# A minibinder against a Halanaerobiaceae CRM domain

The target is a CRM domain-containing protein from Halanaerobiaceae, and the sequence used may be just one domain of it.

Target sequence: MLNGKNRSYLRGKANKLNPVIHVGKEGITDAVIDQLDQALEDHELLKVRILESVGRSTRSSAEELATATAAEVVQVIGGIAVLFRQRDEDSEYKLKK

The site spans helical stretches around target D30–E41 and E64–T69, plus nearby loops, including R85–D90. An 84-residue minibinder faces it with helices 1 and 2.

Starting binder: MDEVDKVFEEAAEIYREILKALRKARRKGSKNAKKIEELRKWVRFILRALIRSKENGEFTDEYSEIIKIIIKFYEKRIKKLAKQ

Modelled complex:
Amino acid sequence: MLNGKNRSYLRGKANKLNPVIHVGKEGITDAVIDQLDQALEDHELLKVRILESVGRSTRSSAEELATATAAEVVQVIGGIAVLFRQRDEDSEYKLKK
Amino acid sequence: MDEVDKVFEEAAEIYREILKALRKARRKGSKNAKKIEELRKWVRFILRALIRSKENGEFTDEYSEIIKIIIKFYEKRIKKLAKQ
């Protein structure tokens, strides 16, 4: 999906962002997915803070969140996942082929 | 497994199309938006079940074929509803 140039570009744009979605002890719920879906439509690129849970890596949780919202995982560092979903119109991000 | 990855990628693509159809239906004020939302909920449930099955090592070729058929059925229905 994302090529190396676009992934690097998005990582740079995400560097100064603060998390806007938090996944707590209850894990990934429909409510969290609905919040994330709206946030991706509003912001396109965002950070999710994922509280460590027993038996599940942050990357595994990030991949589920991305799949459930049709987003891409740009980066996973510690308990933070950077997710991206470009809007069909009025996108703020210029991706290259 | 190649087949497991293909089924997952197909399901995710179908789900992306469903999300696009739902957003379009909502922008247009379509009376079908509520029906598309119900189908979207079912496909999301299926995708999450696929992710968990893959993580648990319980994902099989037969299971993946059944899931693919179900998701294709929902895709066709959602596209039809979005045109109305």

All structures here are models, and every gain, loss or tie in binding is computed rather than measured. Mutations are always in the binder. Each design is compared with the parent sequence, the best one so far.

## Helix 2 and the edge of the site

What does R44->M + E55->Q do? Binder R44 forms salt bridges with target D30 and D34 and packs against I33 and A68. Binder E55 pairs with target R56 and hydrogen-bonds to S60.

Prediction: Binding is greatly diminished, so the parent sequence stays. The model cannot place this binder reliably. Both replacements are neutral, and either loss of charge could contribute.

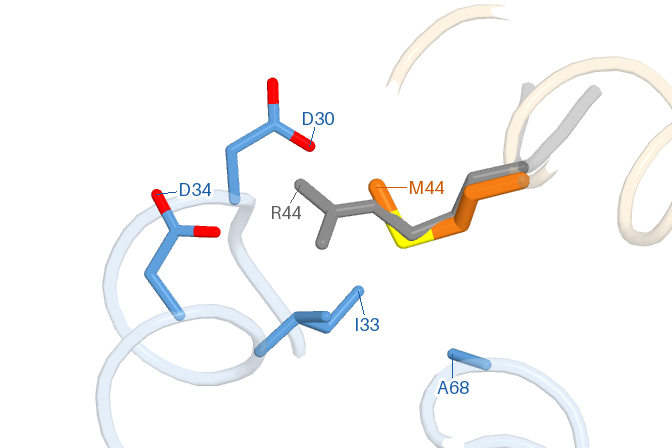
R44->M beside target D30, I33, D34 and A68, with the old side chain gray, the new one orange and target residues blue. Each close-up shows one of several predicted models, with close polar atoms joined by dashes; the description keeps to bonds found in a majority of the models.

What happens with R23->D, where the binder's arginine lies near the like-charged target R85?

Prediction: Binding is essentially unchanged, and the mutation is not kept. Binder D23 finds no lasting partner, while R44 gains a salt bridge to target D37. Any repulsion relieved was probably minor.

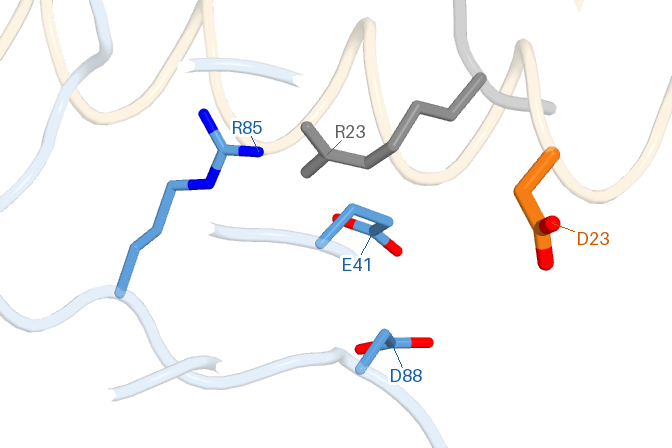
R23->D with target E41, R85 and D88.

How does R44->M + L47->I fare? Binder R44 pairs with target D30 and D34, and binder L47 rests against target T67.

Prediction: The pair is computed to be unfavorable and is dropped. No dependable binding geometry emerges. Isoleucine preserves leucine's nonpolar character, making the missing charge the likelier cause, though neither mutation is isolated.

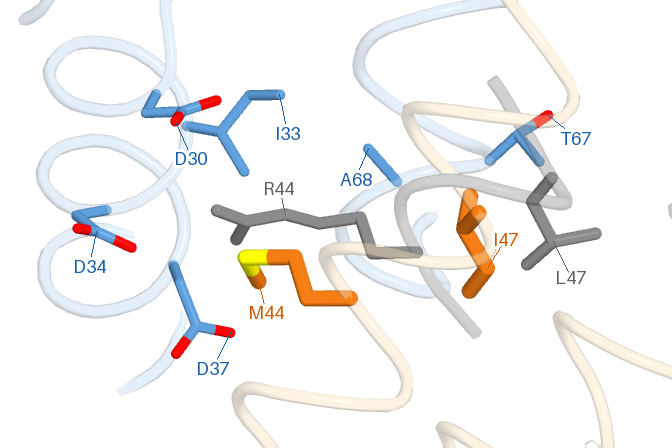
R44->M + L47->I with target D30, I33, D34, D37, T67 and A68.

## Around target I33 and T67–A70

What about L19->Y + R48->K? Binder L19 grazes target T69, A70 and R85. Binder R48 hydrogen-bonds to the target I28 backbone, pairs with D30 and E64, and lies against I33.

Prediction: Binding falls sharply, the placement is uncertain, and neither mutation is retained. Lysine keeps the charge but lacks arginine's broad, forked tip, which can engage several partners at once. The bulkier tyrosine may also fit poorly.

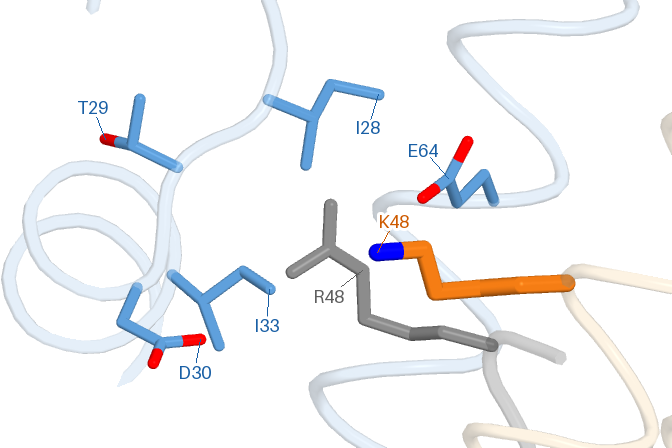
R48->K with target I28, T29, D30, I33 and E64.

What follows from L47->R + R48->K, which alters the binder's contact with target T67 and its links to I28, D30 and E64?

Prediction: This is computed to be strongly unfavorable and is set aside. With no trustworthy model of the complex, the cause is unclear, but an arginine next door evidently does not rescue K48.

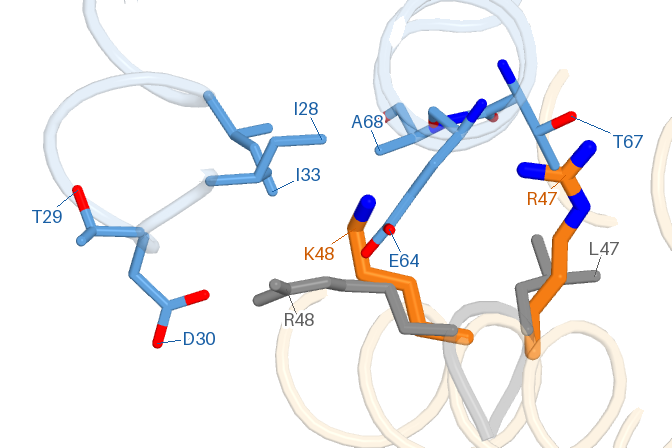
L47->R + R48->K overlaid on the parent's pose, with target I28, T29, D30, I33, E64, T67 and A68.

How does the binder respond to F8->L + L19->N? Its F8 has no persistent target contact, and its L19 only brushes target T69, A70 and R85.

Prediction: Binding is greatly reduced, and the parent sequence stands. No reliable arrangement is found, and the sparse original contacts do not explain the loss. Asparagine is a poor helix former, so the binder's own structure may suffer.

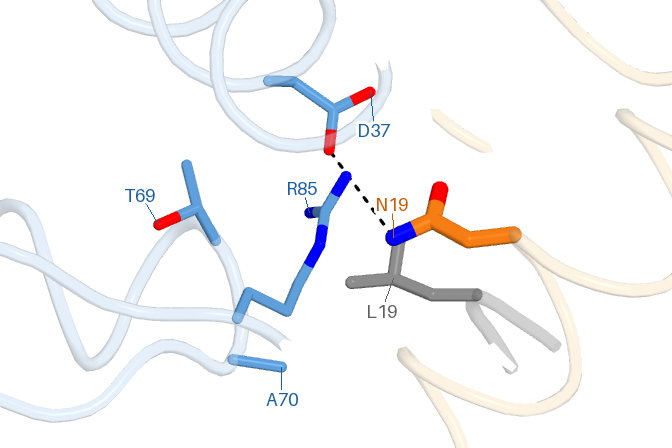
L19->N with target D37, T69, A70 and R85.

And F8->W + R48->Q? Binder F8 has no regular target partner, whereas R48 reaches target I28, D30, I33 and E64.

Prediction: The combination diminishes binding and is discarded, with its docking left uncertain. Glutamine can hydrogen-bond but cannot form salt bridges, a plausible cost here. Tryptophan's share is unknown.

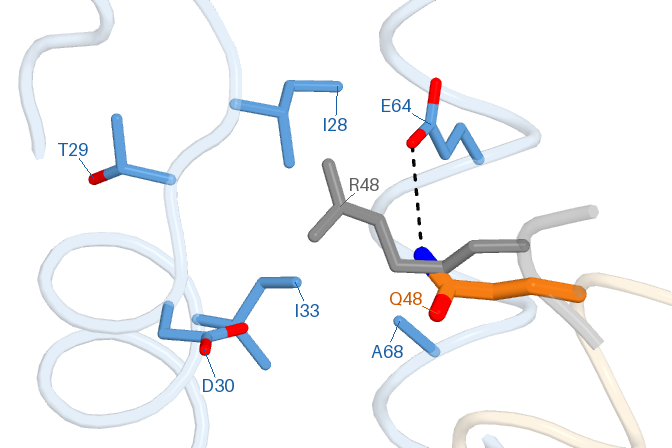
R48->Q with target I28, T29, D30, I33, E64 and A68.

What comes of R16->Q + R44->M? Binder R16 leans on target A70, and binder R44 bridges to target D30 and D34.

Prediction: Binding drops steeply, so both arginines stay. The model settles on no convincing complex. Removing positive charge probably weakens attraction to this acidic surface.

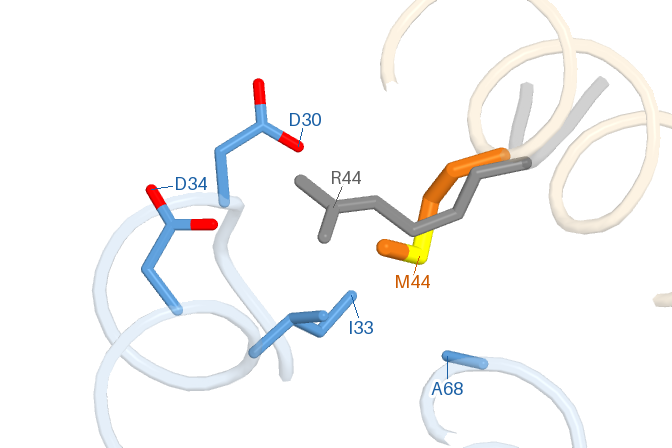
R44->M with target D30, I33, D34 and A68.

What does R44->N do alone, replacing the binder's link to target D30, D34, I33 and A68?

Prediction: It is computed to be highly unfavorable and is not adopted. This mutation suffices to leave the binder without a clear placement. Short, neutral asparagine presumably supplies neither the reach nor the charge these aspartates favor.

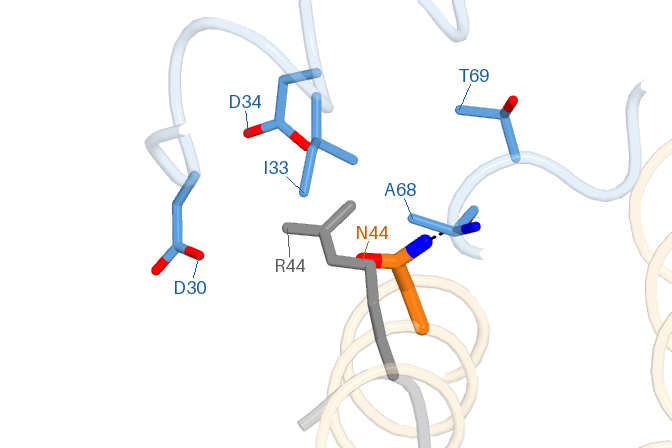
R44->N with target D30, I33, D34, A68 and T69.

## Target D88, D37 and the T67 surface

What is the effect of K20->S + R40->K? Binder K20 lightly touches target D88, and binder R40 lightly touches target D34.

Prediction: Binding is improved, and this design becomes the parent sequence. Binder S20 hydrogen-bonds to target D88, K40 pairs with D37, and R23 packs against R87. Binder L47, I51 and E55 lose contacts with target T67, E64 and R56, respectively. Well-placed polar contacts seem to outweigh those losses, though the credit cannot be divided between the mutations.

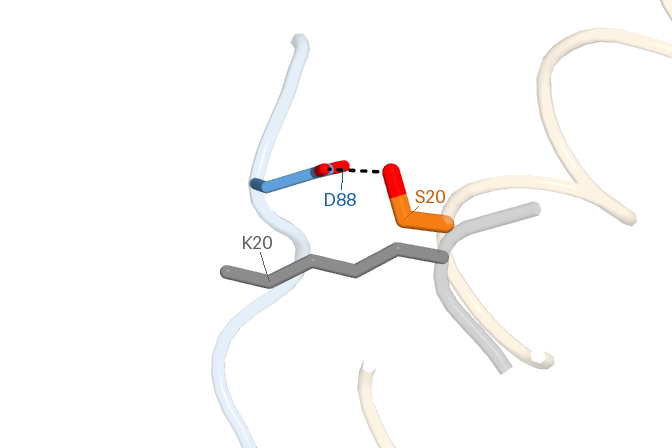
K20->S near target D88, with the earlier binder overlaid on this design's pose.

What does A12->H bring, where the binder's alanine just reaches target A70?

Prediction: It boosts binding greatly and joins the parent sequence. Binder H12 hydrogen-bonds to the target T67 backbone and packs against T67 and A70, while I51 gains packing on target E64 and A68. The ring likely fills space that alanine left empty while offering the backbone a polar partner.

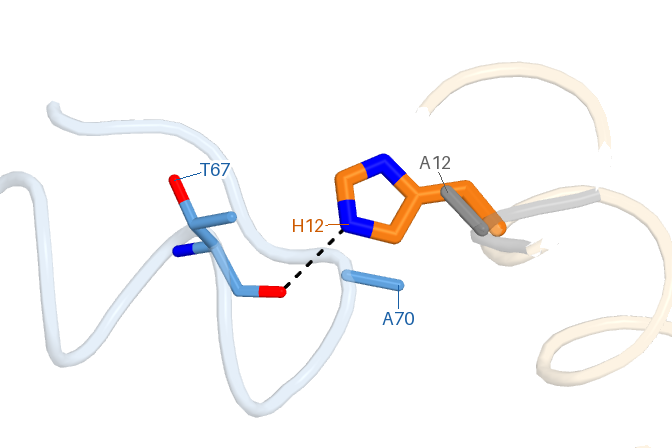
A12->H with target T67 and A70.

## The charged face of helix 2

How does R44->K + E55->A compare? Binder R44 now pairs with target D34 and D37 and packs on I33, D34 and A68. Binder E55 again pairs with target R56 but sits near the like-charged E64.

Prediction: Binding is about the same, so the parent sequence is retained. Binder K44 keeps the salt bridge to target D34, and A55 has no stable contact. Binder R48 loses its links to target I28 and E64, and K40 its packing on D37. Lysine's tolerance here suggests that charge matters most at position 44.

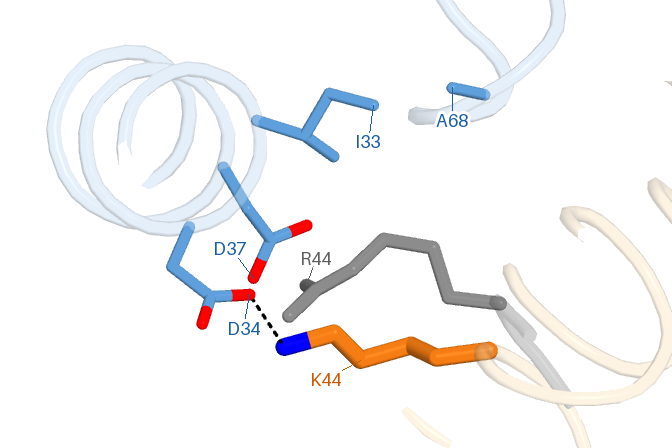
R44->K with target I33, D34, D37 and A68.

What about E55->N alone, at the binder position between target R56 and E64?

Prediction: Binding holds level, and the mutation is not carried forward. Binder N55 makes no consistent contact, and R23 moves near the like-charged target R87. Losing an attraction and a repulsion together may roughly cancel out.

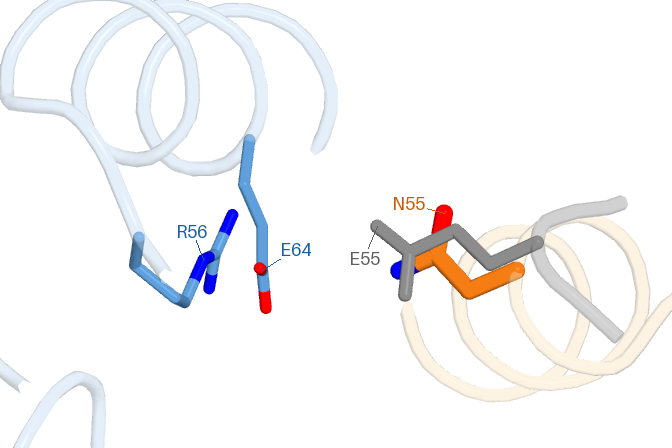
E55->N with target R56 and E64.

What results from S20->G + R48->M? Binder S20 hydrogen-bonds to target D88, and R48 engages target I28, D30, I33 and E64.

Prediction: Binding is much reduced, and the design is dropped. Binder G20 only skims target D88, while M48 packs on I33 and A68 without arginine's polar links. Binder K40 and I51 also lose packing on target D37 and E64. Nonpolar contact apparently cannot make up for the combined losses.

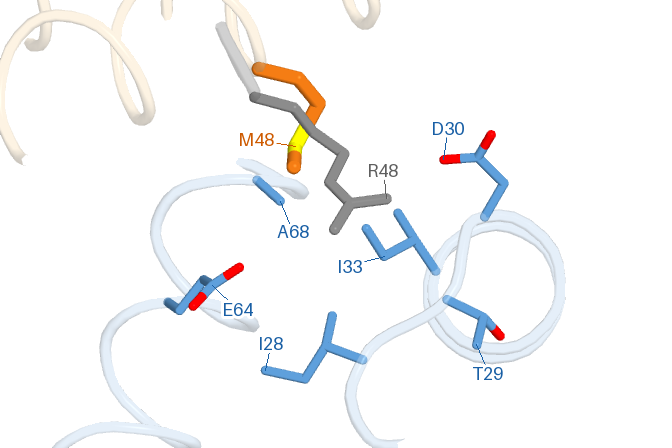
R48->M with target I28, T29, D30, I33, E64 and A68.

How does H12->I + R44->D perform? Binder H12 contacts target T67 and A70, and R44 pairs with target D34 and D37.

Prediction: The pair is computed to be very unfavorable and is left behind, with no credible docking. Isoleucine's side chain cannot hydrogen-bond, and aspartate would face other acids, so both may contribute.

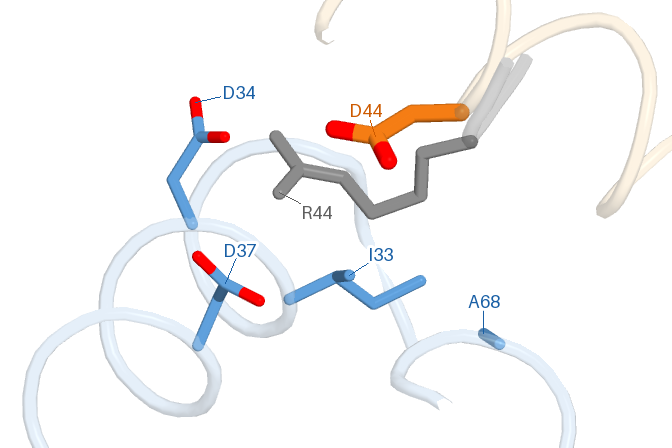
R44->D overlaid on the parent's pose, with target I33, D34, D37 and A68.

## Side chains near target T67 and R85

What does I14->L + L47->I change? Binder I14 has no sustained target contact, and L47 now only grazes target T67 and A68.

Prediction: The pair is computed to be favorable and enters the parent sequence. Binder I47 packs against target T67, while L14 still has no steady partner. Isoleucine's branching may fit better, or L14 may help the helix. Its earlier pairing with R44->M may have masked a benefit of L47->I.

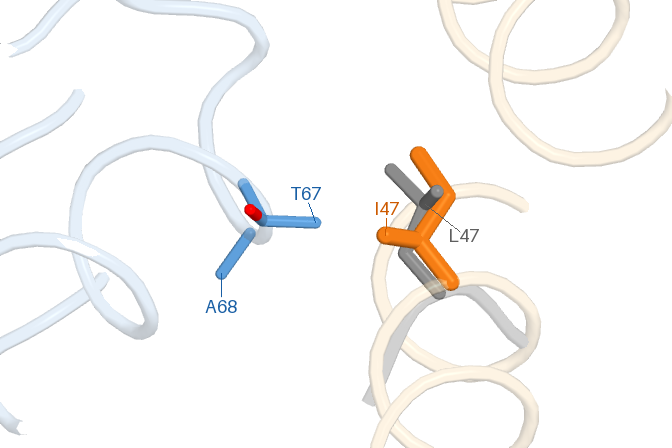
L47->I with target T67 and A68.

What happens with L19->H, where the binder's leucine now packs against target R85?

Prediction: Binding is strongly diminished, so leucine stays. Binder H19 hydrogen-bonds to target D37, E41 and R85 and packs on the latter two. However, binder R23 loses contacts with target D88 and E89, and I47 with T67. The new bonds may not repay the cost of burying polar groups and disturbing other contacts.

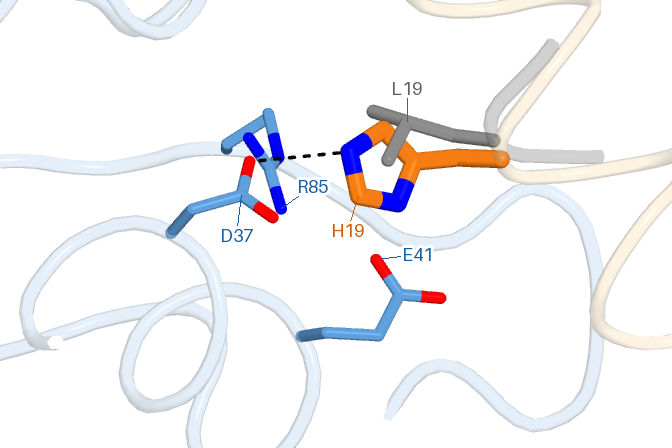
L19->H with target D37, E41 and R85.

## What this target favors

The best design carries A12->H + I14->L + K20->S + R40->K + L47->I. Its predicted binding is far better than the starting binder's, and its interface is modelled with confidence.

Final binder: MDEVDKVFEEAHELYREILSALRKARRKGSKNAKKIEELKKWVRFIIRALIRSKENGEFTDEYSEIIKIIIKFYEKRIKKLAKQ

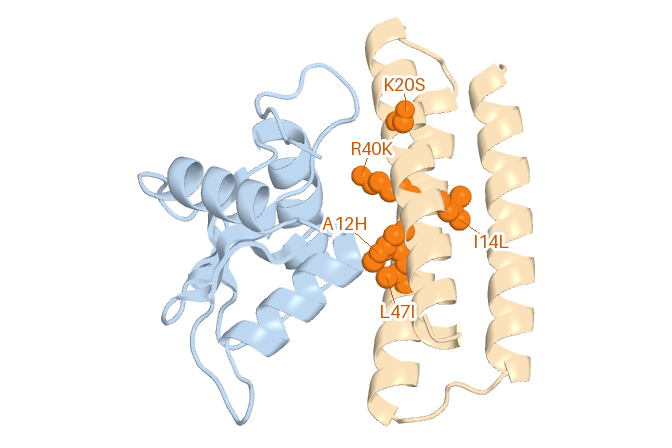
The final complex, with the target pale blue, the binder pale orange and side chains that differ from the start as orange spheres.

The predictions favor positive side chains on helix 2 facing the target's acids. Binder position 44 suits arginine, or possibly lysine, against target D34 and D37, with K40 also reaching D37. Binder R48 links target I28, D30 and E64. Every design replacing it fares worse, although each carries another mutation too.

Around target T67–A70, the models favor close packing from binder F8, Y15, I47 and I51, and especially a histidine at 12 that also bonds to the backbone. Toward the target's R85–D90 loop, they favor nonpolar leucine at binder 19 and serine at 20, with R23 and R27 meeting the loop's acids. Binder position 55 appears tolerant.

The predictions argue against neutral or acidic residues at binder 44, replacing R48, and polar groups at 19, even when those add hydrogen bonds.